Q: Which surface of the target does the binder cover?

A: A mostly helical patch with adjoining loops, mixing hydrophobic and polar side chains, on a bacterial glycosyl transferase family 28 C-terminal domain-containing protein.

Q: The target sequence is: MIFVTVGSRNYPFDRLFKRLDALYEDGTLTESMFAQIGTSTYKPKNYDFKEFVSPEEFVELIEKADIVVTHGASGSIMKALNAGKKVIAVTRLEKYGEHINDHQIQNNEAFSSNKYVLMADLELDDLGECFKKIYNGTADIVPWENKDPLAIVKMIDKFIQENW

The starting minibinder, 78 residues in three helices, is: PKRKIRKLYRLLKKLYKHANGNAFVIDALFEIQDQLDEADEIASAEEEPSEETQKEIERRLNNIVRSLRKLKRQIKAQ

Structure prediction before any mutation:
Amino acid sequence: MIFVTVGSRNYPFDRLFKRLDALYEDGTLTESMFAQIGTSTYKPKNYDFKEFVSPEEFVELIEKADIVVTHGASGSIMKALNAGKKVIAVTRLEKYGEHINDHQIQNNEAFSSNKYVLMADLELDDLGECFKKIYNGTADIVPWENKDPLAIVKMIDKFIQENW
Amino acid sequence: PKRKIRKLYRLLKKLYKHANGNAFVIDALFEIQDQLDEADEIASAEEEPSEETQKEIERRLNNIVRSLRKLKRQIKAQ
Repeated sequence: MIFVTVGSRNYPFDRLFKRLDALYEDGTLTESMFAQIGTSTYKPKNYDFKEFVSPEEFVELIEKADIVVTHGASGSIMKALNAGKKVIAVTRLEKYGEHINDHQIQNNEAFSSNKYVLMADLELDDLGECFKKIYNGTADIVPWENKDPLAIVKMIDKFIQENW
Repeated sequence: PKRKIRKLYRLLKKLYKHANGNAFVIDALFEIQDQLDEADEIASAEEEPSEETQKEIERRLNNIVRSLRKLKRQIKAQ
């Protein structure tokens, strides 16, 4: 099962859901999908969807999934990675009215540069290829691992001392 | 205030690099970034913001710093 989540913010992400339908129509996707579409106005034709899910439903959907497709929100990415799921990260862009800025680019790049997620291109043209790489076992991703949290304390201290 | 916003974004970028593997820290950083995005939107809406608007931006930035201090304390308590 594929779980798609774009959160519950007031910004649509219709071009993602249209692209996913096209992947069913061209035969790239055949397995079941459940999508949390948030405030998106496009209604999927080839897969199940819901506007909003409870926190309990979110956890259940993550656990059922083999692949999680999520936007550049670090909380959603981290929940999927902590559950041992393969993640395709998609990026909301300001130019399409999907976010107030382009900071999802940097968020997704931080995870992708460490090979923790497979980041789709900004126009989503390679989204089908992202799925194929996961299915074929050729995705350039590694298991999620913890890093030193005390470095964060030192960085916050230094920043506040120097700037506040 | 726009300079302080830029500095906070640079800090968050560095913090994300060190936070992978800690869902608690990442959730906290997401909340802080959302607050910063709101402050940035206010700061970007007007070329010459009023004194009241500038005070509101500064209040929001101080709340972000308070959130960073809270996060630090929570990490140390683990």

How is each candidate judged?

A: Against the parent sequence, meaning the best design so far. All structures are computed, and each swap's effect is inferred from the modelled interface, not measured.

Q: What comes of swapping the binder's H to A at position 18, in helix 1, and F to H at position 30, in helix 2?

A: Predicted binding is stronger, and both swaps are kept. The starting design cannot be placed reliably on the target, whereas now A18 rests against target I152 and H30 grazes target N107. With two swaps at once, neither can take the credit alone.

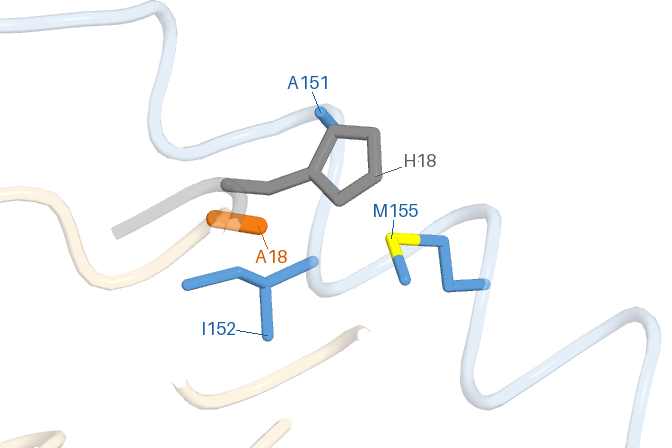
H to A at binder position 18, with the old side chain gray, the new one orange and target A151, I152 and M155 blue. Throughout, dashed lines are the polar contacts of just the one model drawn; a bond that most other predictions lack is treated as absent in the text.

Q: And N to V at position 20, in the loop after helix 1?

A: Predicted affinity increases, so V20 joins the parent sequence. Asparagine lies against target W144, N146 and K147 and hydrogen bonds to the E145 backbone. Valine keeps W144 and K147 and adds target A110, F111 and Y116. This largely aromatic site probably suits a nonpolar side chain, enough to outweigh the lost bond and binder L15 and A18 easing off target I152.

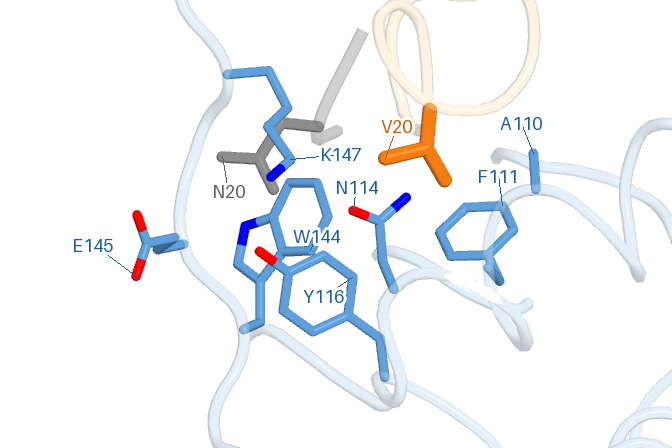
N to V at position 20, with target A110, F111, N114, Y116, W144, E145 and K147.

Q: What about I to M at position 26, in helix 2?

A: The modelled interface improves, and M26 stays. Isoleucine only brushes target N107, while the longer, more flexible methionine settles against it, and binder H30 gains a hydrogen bond to the same residue. That closer fit seems to offset binder L8 losing target W164 and binder V20 losing target W144.

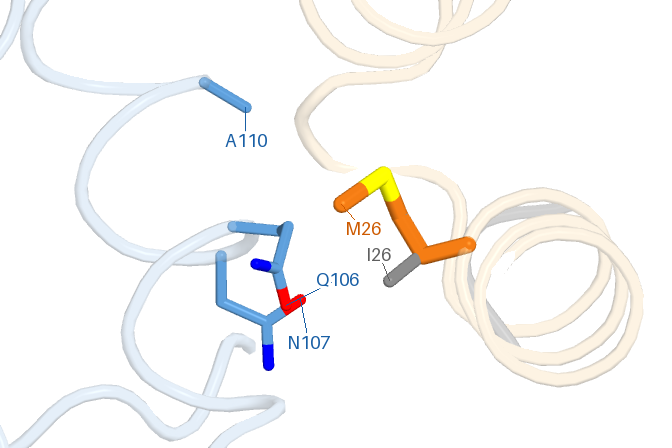
I to M at position 26, with target Q106, N107 and A110.

Q: How does a candidate fare with A to M at position 18 and V to K at position 65, in helix 3?

A: Predicted binding is weaker, and neither swap is kept. Alanine by now only skims target K147, I152 and M155, while methionine presses on A151, I152 and M155. K65 meets target I160 and W164, as valine does. Other contacts rearrange, with binder L61 losing W164 and binder L11 gaining M155. Bulk at 18 or charge beside hydrophobic residues at 65 could be responsible.

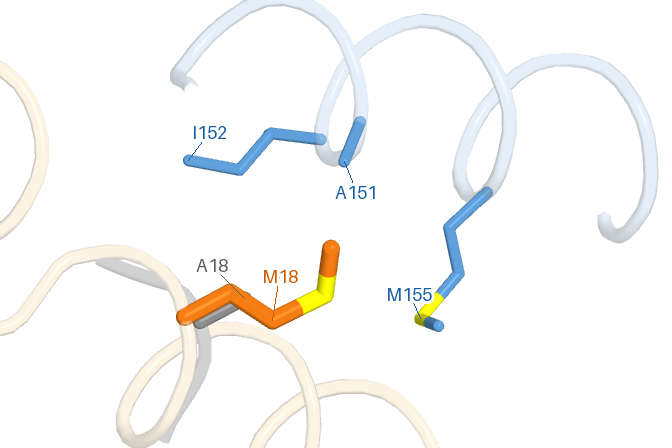
A to M at position 18, with target A151, I152 and M155.

Q: What does E to R at position 58, in helix 3, do?

A: Predicted affinity is about the same, so E58 remains. Neither side chain holds a lasting contact with the target, which may be why reversing the charge matters little, despite added contacts for binder V20 and H30.

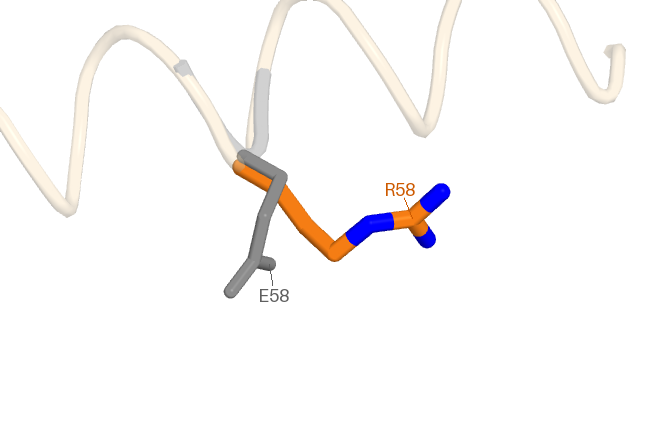
E to R at position 58, with no target residue near enough to draw.

Q: And H to D at position 30?

A: The modelled interface deteriorates sharply, and the parent sequence keeps H30. Histidine lies against target H103 and hydrogen bonds to N107; with aspartate, the binder has no dependable placement. A short, negative side chain apparently cannot stand in for the polar ring.

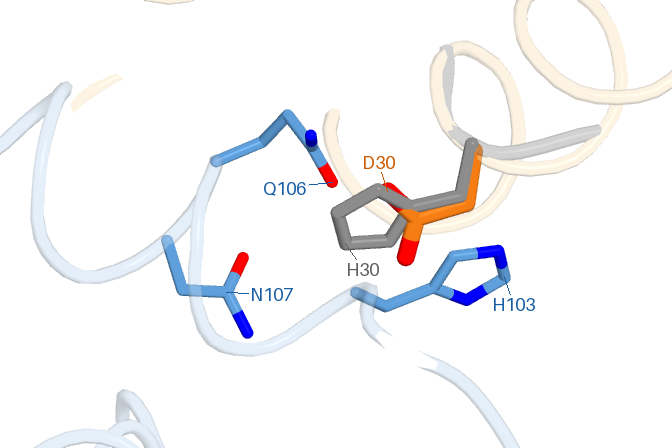
H to D at position 30, laid onto the parent's pose, with target H103, Q106 and N107.

Q: What follows from N to D at position 62, in helix 3?

A: The predicted effect is neutral, and N62 stays. Both side chains hydrogen bond to target W164, so their similar shapes seem to serve equally well.

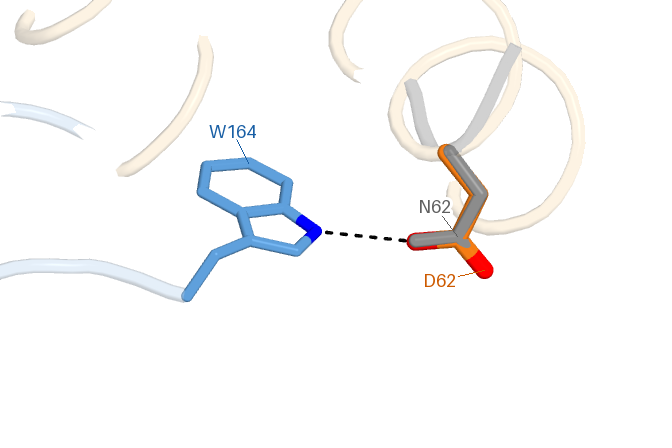
N to D at position 62, with target W164.

Q: How about D to K at position 37, in helix 2?

A: Predicted binding is much stronger, and K37 is carried forward. Neither residue touches the target consistently, and the only gain is binder V20 returning to target W144, so the contacts do not explain an effect this large. Longer-range electrostatics is one possibility.

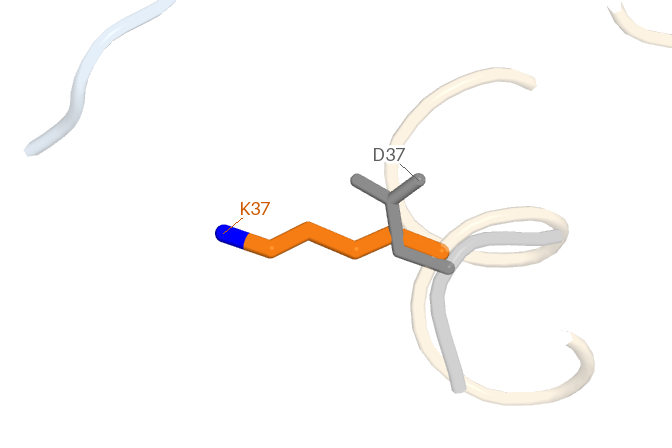
D to K at position 37, with no target residue near enough to draw.

Q: What happens with L to V at position 11, in helix 1, plus K to L at position 72, in helix 3?

A: The pair is predicted to weaken binding and is dropped. V11, though smaller, still meets target F159. L72 keeps lysine's contacts with target V153, I156 and D157 but cannot form its salt bridge to D157, and binder I75 loses target P149. The missing charge pair is a plausible cause, though the swap at 11 may contribute.

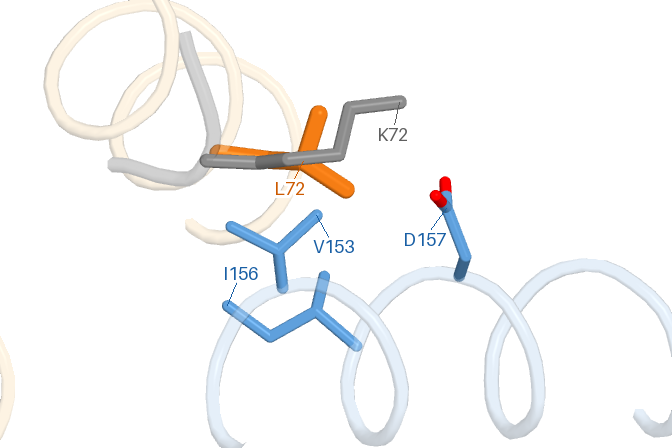
K to L at position 72, with target V153, I156 and D157.

Q: And V to D at position 20, in the loop?

A: Predicted affinity decreases greatly, so V20 remains. Aspartate forms a salt bridge and a backbone hydrogen bond with target K147, but gives up valine's contacts with A110, F111, Y116 and W144. The binder shifts, its Y16 leaving target Q106 and its K17 leaving target S113 and N114. A charge pair seems a poor trade for filling this nonpolar site.

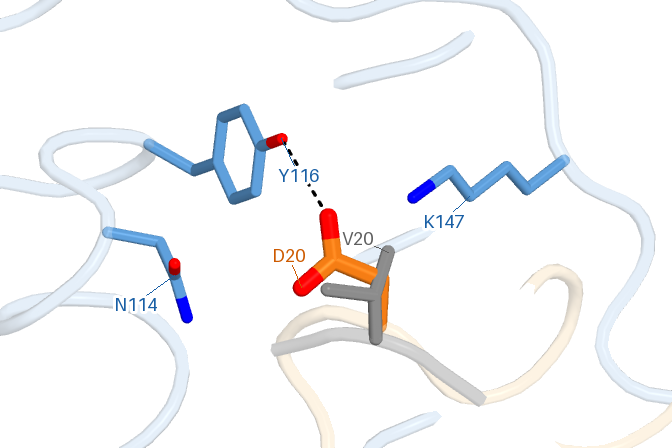
V to D at position 20, with the old binder laid onto the new pose beside target N114, Y116 and K147.

Q: What about K to Q at position 7, in helix 1?

A: Predicted binding is essentially unchanged, and K7 stays. Both residues lie along target F159 and hydrogen bond to N163, suggesting that a long polar side chain suffices without the charge.

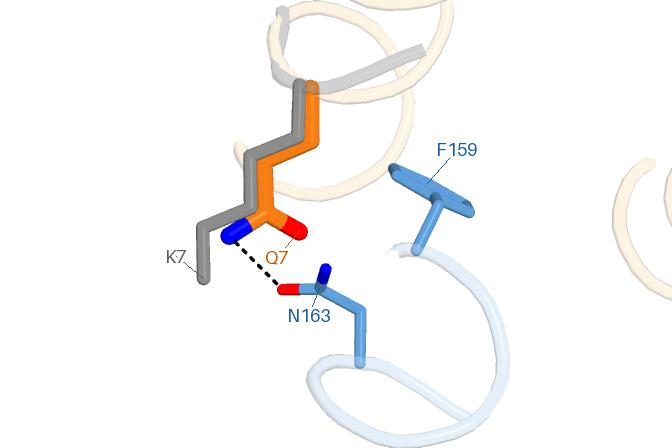
K to Q at position 7, with target F159 and N163.

Q: How does D to E at position 34, in helix 2, turn out?

A: The predicted effect is negative, so D34 is retained. Both acids hydrogen bond to target H103, and the contacts do not account for the difference. Glutamate's extra length may make the geometry less comfortable.

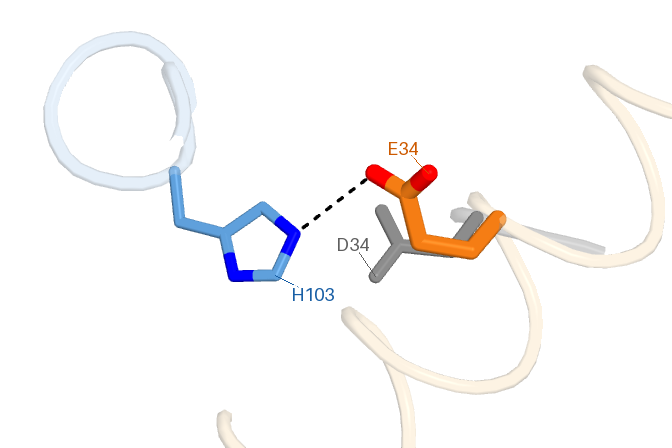
D to E at position 34, with target H103.

Q: What of L to K at position 8 with K to H at position 17, both in helix 1?

A: Predicted binding is far weaker, and both are discarded. L8 sits against target F159, whereas K8 meets W164 and hydrogen bonds to the N163 backbone. H17 keeps the backbone bond to target N114, but exchanges lysine's packing against S113 and N114 for an A110 contact and a hydrogen bond to S113. Binder K4 and K7 lose their contacts, while L12 and Y16 gain some. Putting a charge near F159 may unsettle the helix's fit, but neither swap is isolated.

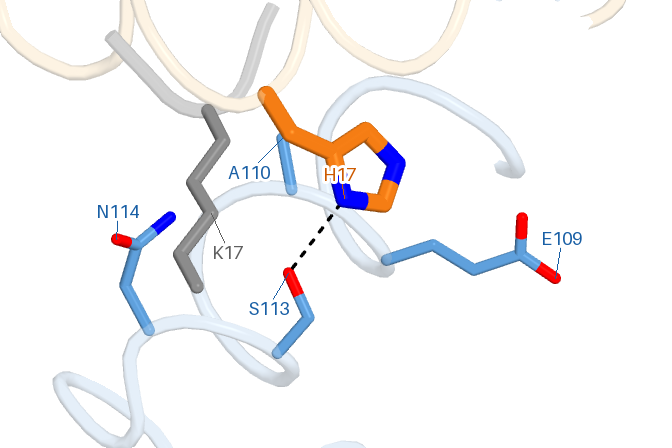
K to H at position 17, with target E109, A110, S113 and N114.

Q: And K to L at position 14, in helix 1?

A: The modelled interface holds about level, so the parent sequence stands. Lysine rests on target M155, which leucine scarcely reaches. Binder A18 gains contact with M155, perhaps compensating.

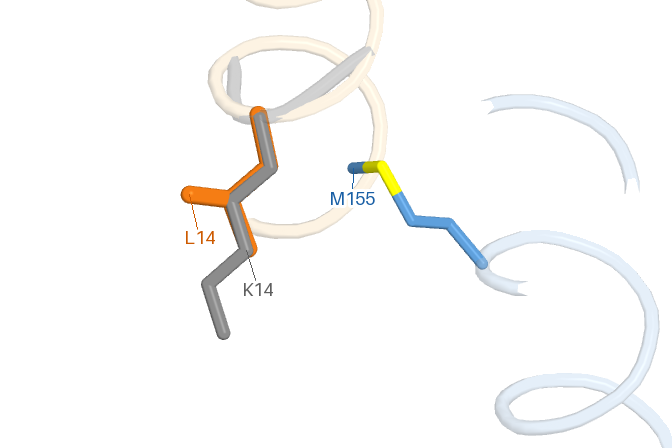
K to L at position 14, with target M155.

Q: What comes of K to R at position 14 together with N to F at position 22, in the loop?

A: This candidate is predicted to strengthen binding, and both swaps are kept. R14 meets target M155 just as lysine does. N22 has no stable partner on the target, while F22 lies against target K147 and P149; binder L15 loses target I152. An aromatic ring against a proline and a lysine's carbon chain could explain the gain, though arginine may share in it.

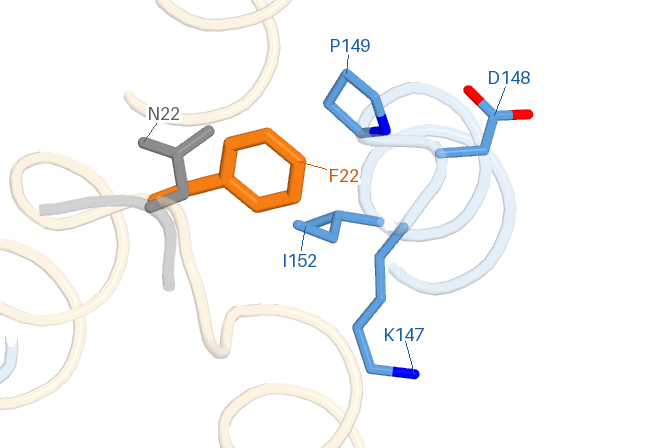
N to F at position 22, with target K147, D148, P149 and I152.

Q: Which design is best overall?

A: That last candidate, with a confidently modelled interface and far stronger predicted binding than the start. It carries R14, A18, V20, F22, M26, H30 and K37.

Its sequence is: PKRKIRKLYRLLKRLYKAAVGFAFVMDALHEIQDQLKEADEIASAEEEPSEETQKEIERRLNNIVRSLRKLKRQIKAQ

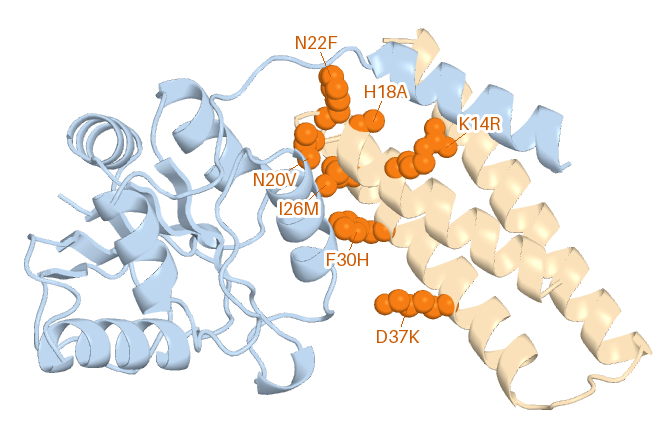
The final complex, with the target pale blue, the binder pale orange and side chains that differ from the start as orange spheres.

Q: What does this target want from a binder?

A: The predictions favor hydrophobic cover for the target's C-terminal stretch, from I152 to W164. Binder L8, L11, L15, V25, L61, V65, L68 and I75 supply it, with K72 pairing with target D157. In the binder's loop, they favor a compact nonpolar residue at 20, against target F111, Y116 and W144, and possibly an aromatic at 22. Around target H103 and N107, they favor methionine at binder position 26 for packing, and histidine at 30 and aspartate at 34 for hydrogen bonds. Lysine is strongly preferred to aspartate at 37, for unclear reasons, while 7, 14, 58 and 62 tolerate the alternatives tried.

Above all, the predictions argue against aspartate at binder positions 20 and 30, and less strongly against glutamate at 34. On the evidence of paired swaps only, they also disfavor K8 with H17, M18 with K65, and V11 with L72. Each pair either puts a charge at a hydrophobic contact or removes a salt bridge.